# A nanobody against a helical surface of a DUF5133 protein

The target was a DUF5133 domain-containing protein from Streptomyces, possibly represented here by a single domain. The site was a largely helical surface of alanines and leucines interspersed with charged side chains.

Target sequence: MITPHTQVLRVLLARYAEACARLLEHDTAASRGFLRDTAHTLCVVTGTCGIKDALATADRLLATVATEQSDAAVRPDGASRDQAGQTLAV

Starting nanobody: QVQLVESGGGLVQPGGSLRLSCVDSRSILSDYIMNWYRQAPGKERELVAALIIAGVTYYADSVKGRFTISRDNAKNTVYLQMRDLKPEDTAVYYCNLIDKYSVKPLPWGQGTQVTVSS

Backbone model:
């Protein structure tokens, strides 16, 4: 239940990144349509009215999930991560 | 002005590995979508990988499973780790950063040449 919502956000964010990057690659009616549609879907899923608020909301939601996933091991048992370990594989 | 510098290219045998780096002197990588593109001789520049936030990435089908995009915010560096390189990966590789709100890219850098000799 929570996992499908989080995974939907991750998929939509990845599509938005692709849409922006493809627009830089080829600026066409098709690539602009792809960007517009992806941005609109992000707004709908996040309950926001614009892409800036949609991205901020998505980032906040995903940061909350990451915090919850690490709460049980807040104190590392002999290991610590620097900023280079902040990147997730998902 | 913001200046992107690609590095890490070179000559490698098929099956080999390289890690490309892209350095931006500013500390605002979180406002950007980070991207790698490549351009082989006589072909159009094509998108290879994109990263918007930690763990949320896009890869072209031709490199999926072999290439990994990542970032080190402390060093303002974006990486492209390339494994299992093939002759068709031979190209000049470019990074670019796109302001994710306005969708405005930075100017292209000079790129870094990757050559996979068969």
């Amino acid at each position: 239940m929570i996992t499908p919502h989080t995974q939907v956000l991750r998929v939509l964010l990845a599509r938005y990144a692709e849409a922006c990057a493809r627009l830089l690659e080829h600026d066409t009616a098709a690539s602009r349509g792809f960007l517009r549609d992806t941005a609109h879907t992000l707004c709908v899923v996040t309950g926001t009215c614009g892409i800036k608020d949609a991205l901020a909301t998505a980032d906040r939601l995903l940061a909350t999930v990451a915090t919850e996933q690490s709460d049980a091991a807040v104190r590392p048992d002999g290991a610590s991560r620097d900023q280079a370990g902040q990147t997730l594989a998902v | 002005q913001v200046q992107l510098v690609e590095s890490g290219g070179g000559l490698v045998q098929p099956g080999g590995s390289l890690r490309l780096s892209c350095v931006d002197s500013r500390s605002i990588l979180s406002d950007y979508i980070m991207n790698w593109y490549r351009q082989a001789p006589g072909k159009e520049r094509e998108l290879v990988a994109a990263l918007i936030i930690a763990g949320v990435t896009y890869y072209a089908d031709s490199v999926k499973g072999r290439f990994t995009i990542s970032r080190d915010n402390a060093k303002n560096t974006v990486y492209l780790q390339m494994r299992d390189l093939k002759p068709e990966d031979t190209a000049v590789y470019y990074c670019n950063l796109i302001d994710k709100y306005s969708v405005k890219p930075l100017p292209w850098g000079q790129g870094t040449q990757v050559t996979v000799s068969s």

All structures and binding effects described here were inferred by computation, not observed. Numbering is sequential along each chain, without an antibody scheme.

In the starting model, the binder's CDR1 loop placed Ile33 against target Tyr16, Ala17 and Cys20, while CDR2 covered the stretch from Arg10 to Arg22. CDR3 reached target residues including Tyr16, Leu24, Lys52 and Leu55, and framework Tyr37 and Leu47 met target Ala21 and Glu25. Each mutant was compared with the parent sequence, meaning the best design up to that point.

## 1. I28L+V56D

With I28L+V56D, the modelled interaction became much weaker. Binder Ile28 had made no lasting contact, whereas Val56 had rested against target Arg10, Leu13 and Ala14. The mutant could not be placed reliably, perhaps because a carboxylate is costly to bury against leucine and alanine.

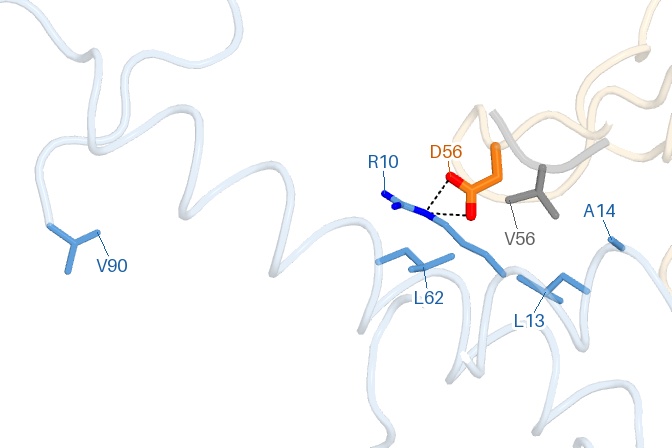
V56D beside target Arg10, Leu13 and Ala14, with the old side chain gray, the new one orange and target residues blue. Dashes in these pictures mark polar contacts in a single prediction; the text follows the consensus of the predictions, so the two can differ.

## 2. S30R+A54G+V56D

S30R+A54G+V56D greatly weakened the modelled interaction and left no dependable pose. Binder Ser30 had lacked a steady partner, and Ala54 had only grazed target Arg10. Suspicion therefore fell on the loss of nonpolar packing at position 56.

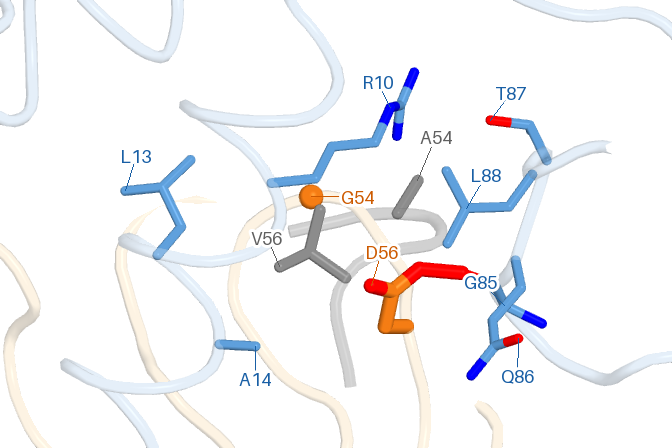
V56D and A54G near target Arg10, Leu13 and Ala14.

## 3. N35Q+I52P+I53T

The modelled interaction was far weaker for N35Q+I52P+I53T, whose placement was uncertain. Binder Ile52 had packed against target Leu13 and Ala17, while Asn35 and Ile53 had made only marginal contacts. Proline may have distorted CDR2 as well as removing that packing, although the substitutions were not separated.

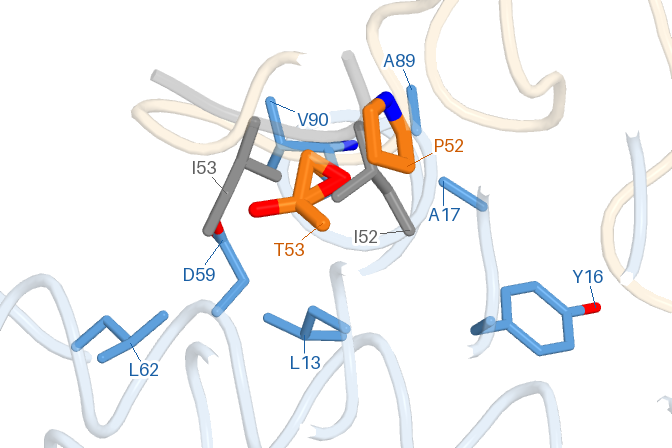
I53T and I52P with target Leu13, Tyr16, Ala17, Asp59 and Leu62.

## 4. D31G+V56D

D31G+V56D also made the modelled interaction much weaker, and no credible pose emerged. Binder Asp31 had held no steady contact, so aspartate at the nonpolar position 56 was again the likelier cause.

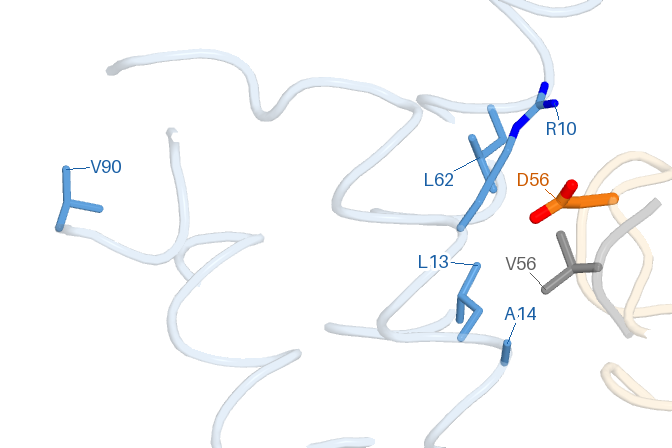
V56D with target Arg10, Leu13, Ala14 and Leu62.

## 5. A54G+Y101V+L106G

With A54G+Y101V+L106G, the modelled interaction grew stronger, and this mutant became the parent sequence. Binder Gly54 formed a backbone hydrogen bond to target Arg10, which alanine had only brushed. Val101 kept the tyrosine's contact with target Lys52 but gave up Leu55, and position 106 remained without a steady partner.

The pose shifted, bringing binder Leu47 against target Glu25 and binder Ile53 against target Leu55. Smaller side chains and glycine's flexibility may have let the nanobody settle differently, but no single substitution could be credited.

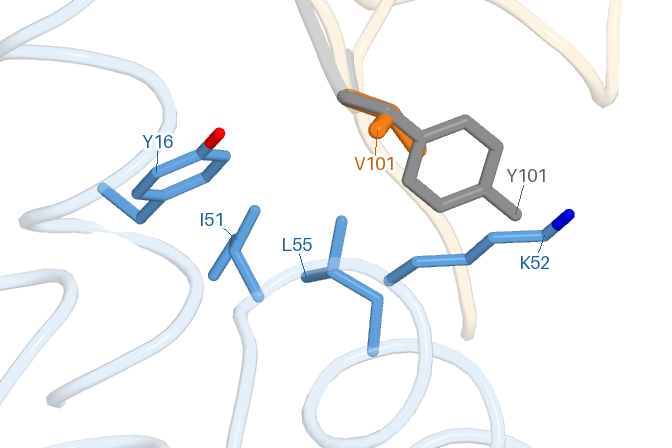
Y101V among target Tyr16, Ile51, Lys52 and Leu55.

## 6. S30R+V56D+K100R

A much weaker modelled interaction followed S30R+V56D+K100R. Binder Lys100 had hydrogen-bonded through its backbone to target Tyr16 and lain against Leu55. Without a reliable pose, neither new arginine could be assessed, and the recurring V56D offered a plausible explanation.

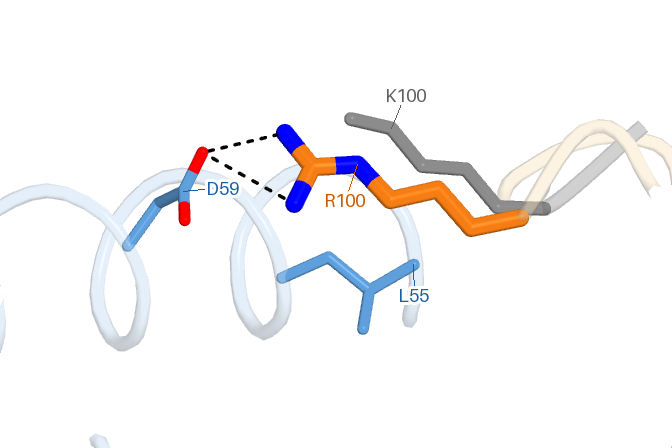
K100R beside target Leu55 and Asp59.

## 7. L51T+I98V

L51T+I98V sharply weakened the modelled interaction. Binder Ile98 had spanned target Cys20, Ala21 and Leu24, but valine, one carbon smaller, reached only Leu24. Binder Asn96 and Trp108 also lost that leucine, and Leu47 lost its packing on target Glu25. Position 51 had no steady contact in either form, though polar threonine might have disturbed the nanobody's own packing.

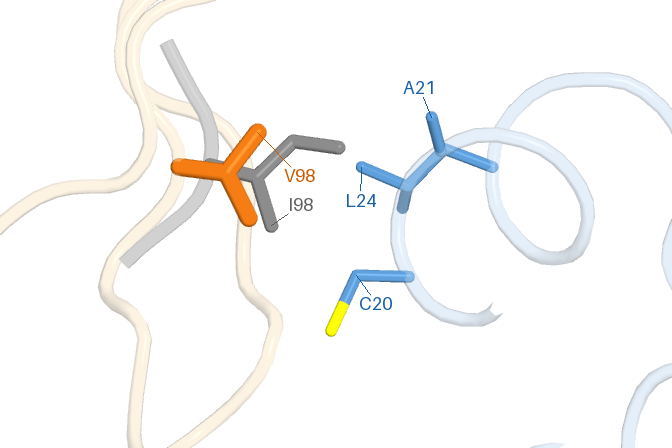
I98V facing target Cys20, Ala21 and Leu24.

## 8. Y58I+N96H+K100R

For Y58I+N96H+K100R, the modelled interaction was weaker. Binder Ile58 packed against target Ala14, Ala17 and Glu18 but could not keep tyrosine's hydrogen bond to Arg22. His96 scarcely reached target Leu24, and binder Tyr37 lost its hold on Ala21 and Leu24. Arg100 gained a salt bridge to target Asp59, which apparently did not offset these losses.

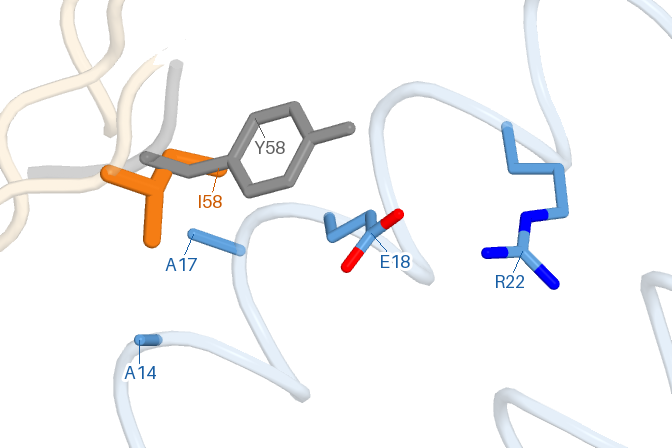
Y58I with target Ala14, Ala17, Glu18 and Arg22.

## 9. M34S+V56D

M34S+V56D left the modelled interaction far weaker, with no trustworthy pose. Binder Met34 had made no steady target contact, but this position usually points into a nanobody's core. Serine may thus have added a folding penalty to the loss of Val56.

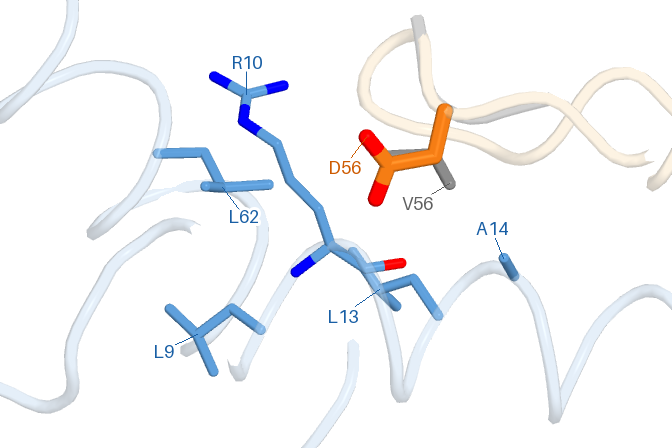
V56D near target Arg10, Leu13 and Ala14, with the mutant laid onto the earlier design's pose.

## 10. T57A+K100R

T57A+K100R made the modelled interaction much stronger, and both substitutions entered the parent sequence. Binder Arg100 preserved the backbone hydrogen bond to target Tyr16 and the packing on Leu55, and added a salt bridge to Asp59. Arginine's longer reach and broad guanidinium group probably suited that carboxylate better than lysine did.

Binder Ala57 gave up threonine's faint contact with target Ala14. Elsewhere, binder Ala50 gained packing on target Ala17, while binder Leu47 and Ile53 lost some of theirs. The salt bridge was an attractive explanation, but T57A may have contributed.

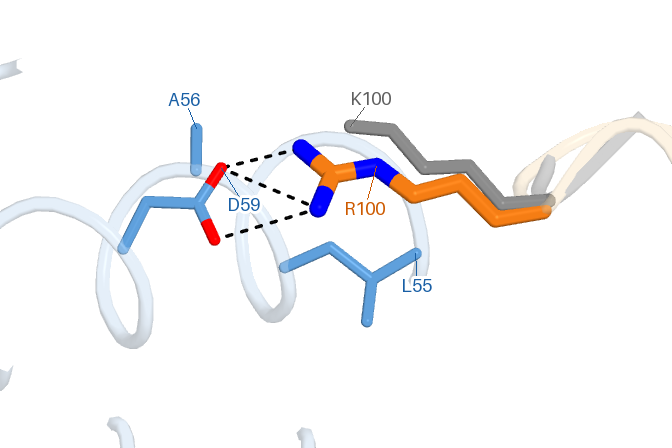
K100R with target Leu55, Ala56 and Asp59.

## 11. I52K+I98L

The modelled interaction weakened greatly with I52K+I98L, and the pose became uncertain. Binder Ile52 had covered target Leu13, Tyr16 and Ala17, and Ile98 had met Cys20 and Leu24. A charge in the first nonpolar patch, or altered branching in the second, could have spoiled the fit.

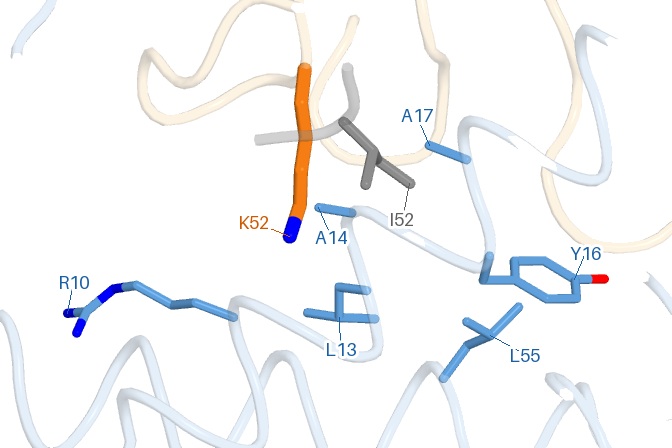
I52K near target Leu13, Tyr16 and Ala17.

## 12. I53L+G54A+V101Y

I53L+G54A+V101Y gave a much weaker modelled interaction. Binder Leu53 packed more closely on target Leu13 and Asp59, and Tyr101 regained Leu55, while Ala54 lost glycine's light contacts with target Arg10, Leu13 and Leu62. Packing mostly increased, so the contacts did not explain the decline.

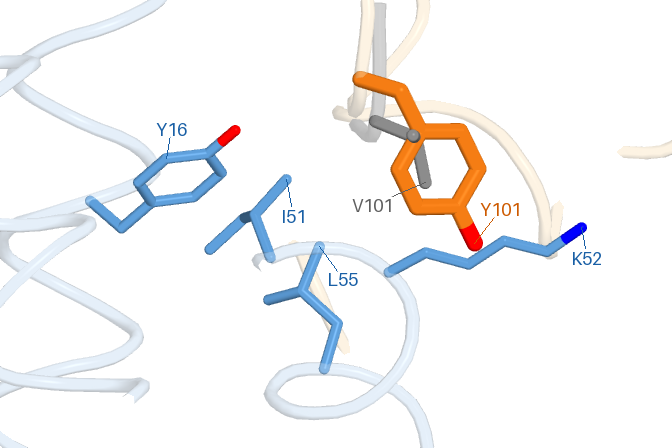
V101Y among target Tyr16, Ile51, Lys52 and Leu55.

## 13. R100E+P105A

After R100E+P105A, the modelled interaction was weaker. Binder Glu100 retained the contacts with target Tyr16 and Leu55 but lost the salt bridge, presumably leaving a like charge near Asp59. Ala105 still met target Leu24, and binder Ile53 gained packing, making the charge reversal the likelier cause.

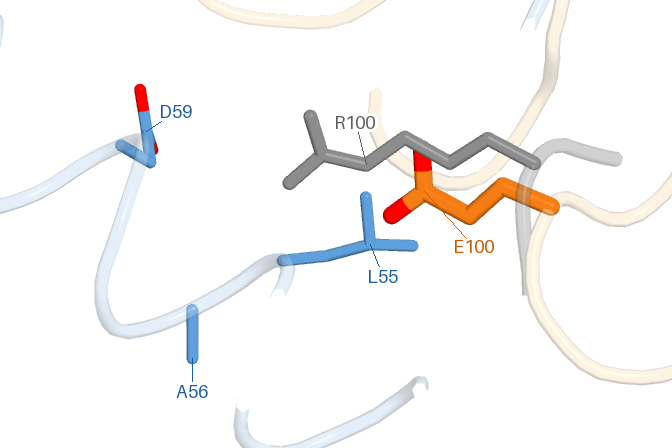
R100E beside target Leu55, Ala56 and Asp59.

## 14. G54A+V101Y

G54A+V101Y weakened the modelled interaction greatly, even without I53L. Again binder Ala54 had no steady contact, and Tyr101 touched both target Lys52 and Leu55. The result supported Gly54 and Val101 as a pair, perhaps for reasons of loop shape, without showing which mattered more.

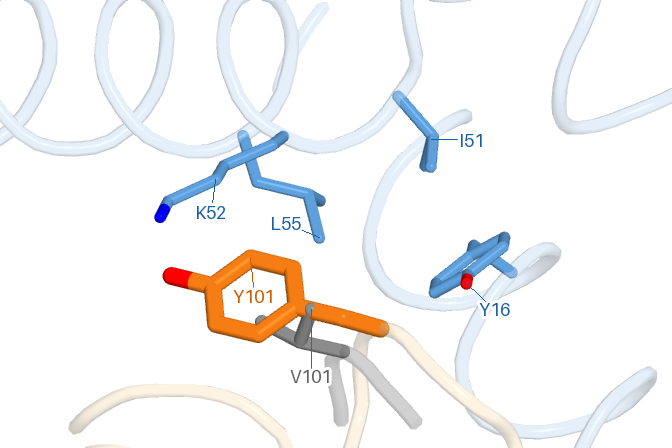
V101Y with target Tyr16, Ile51, Lys52 and Leu55.

## 15. G55V+R100F+V103M

With G55V+R100F+V103M, the modelled interaction became far weaker, and no convincing pose was found. Phenylalanine could not replace binder Arg100 in a salt bridge. Added bulk might also have crowded binder position 55, near target Arg10, or position 103, where valine had fitted against target Cys20 and Leu35.

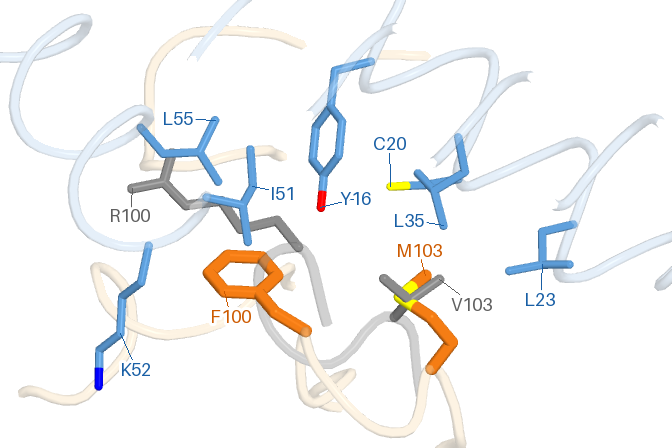
V103M and R100F with target Tyr16, Cys20, Leu35 and Leu55.

## 16. Y58F+N96D+R100K

Y58F+N96D+R100K produced a much weaker modelled interaction. Each conservative substitution removed something: binder Phe58 lacked the hydrogen bond to target Arg22, Asp96 left Leu24, and Lys100 made no salt bridge to Asp59. Binder Tyr37 and Trp108 also lost Leu24, so the cost was probably shared.

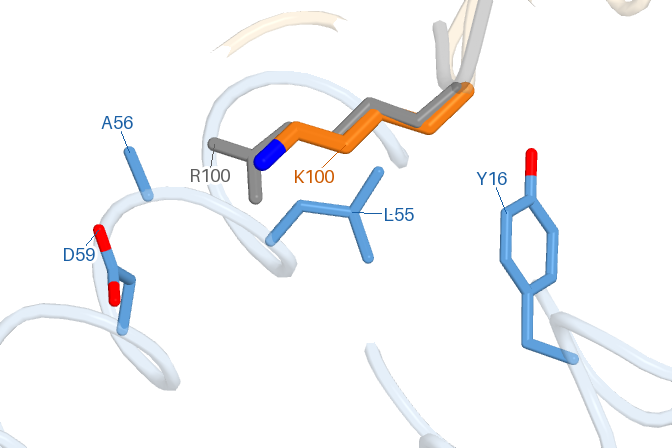
R100K near target Tyr16, Leu55 and Asp59.

## 17. A50R+Y58K

The modelled interaction was far weaker with A50R+Y58K. Binder Ala50 had sat against target Ala17, which arginine only skimmed. Lys58 formed a salt bridge to target Glu18 but lost the bond to Arg22. The pose moved, possibly to accommodate arginine's bulk, separating binder Ile33 from target Tyr16 and binder Tyr37 from target Ala21.

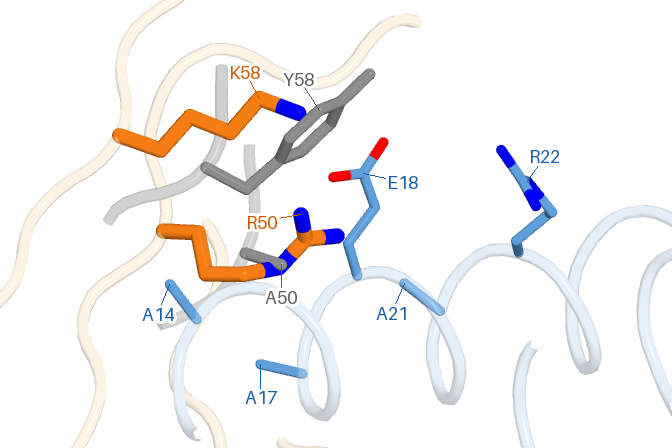
A50R and Y58K facing target Ala17, Glu18, Ala21 and Arg22.

## 18. I52M+G55V+V56I

I52M+G55V+V56I left the modelled interaction essentially unchanged, and the parent sequence was retained. Binder Met52 kept target Leu13 and Ala17 but lost Tyr16. Ile56 lost valine's packing and backbone hydrogen bond with target Arg10, while Val55 now packed on Arg10, Leu13 and Ala14. Gains and losses, here and elsewhere, appeared to balance.

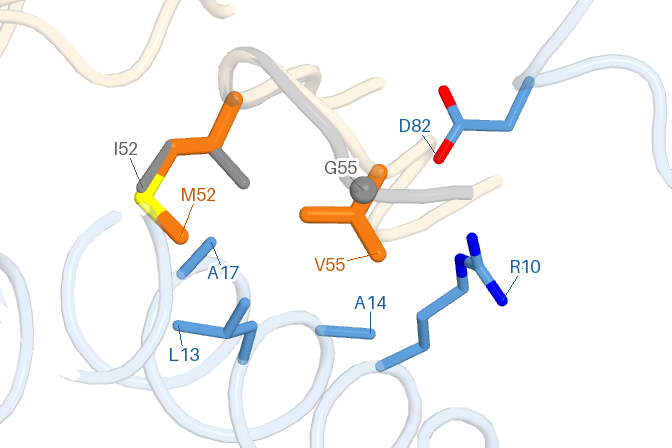
I52M and G55V near target Arg10, Leu13, Ala14 and Ala17, with the old binder laid onto the new pose.

## The final design and the target's preferences

The best design was mutant 10, which carried A54G+T57A+K100R+Y101V+L106G relative to the start. Its modelled interaction was much stronger than the starting nanobody's, and its interface was predicted with confidence.

Final sequence: QVQLVESGGGLVQPGGSLRLSCVDSRSILSDYIMNWYRQAPGKERELVAALIIGGVAYYADSVKGRFTISRDNAKNTVYLQMRDLKPEDTAVYYCNLIDRVSVKPGPWGQGTQVTVSS

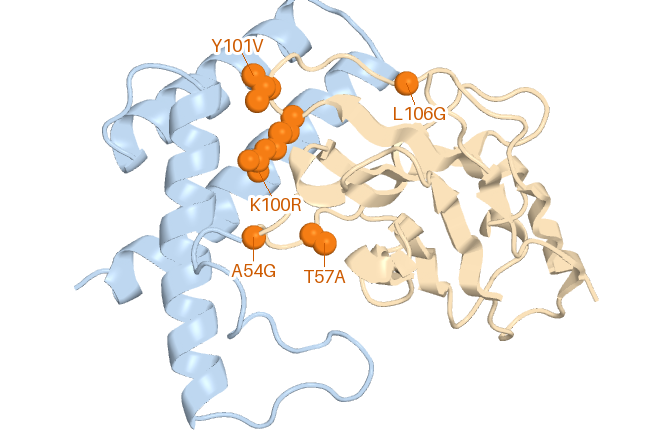
The final complex, with the target pale blue, the binder pale orange and side chains that differ from the start as orange spheres.

The predictions favored a closely fitted, mostly nonpolar centre. Binder Ile33, Ala50 and Ile52 covered the region around target Ala17, Ile98 and Val103 met Cys20, and binder Tyr37, Asn96, Ile98, Pro105 and Trp108 surrounded target Leu24. The favored polar anchors were binder Tyr58, bonded to target Arg22, Tyr37, bonded to the Ala21 backbone, and Arg100, paired with Asp59. Compact Gly54 and Val101 were preferred together, and the Val56 backbone held target Arg10, although another nonpolar arrangement of CDR2 was tolerated.

The predictions disfavored mutants with a charge at binder position 50, 52 or 56, proline at 52, or a replacement for Tyr58, Asn96, Ile98 or Arg100. Because every mutant combined substitutions, these preferences for individual positions remained inferences.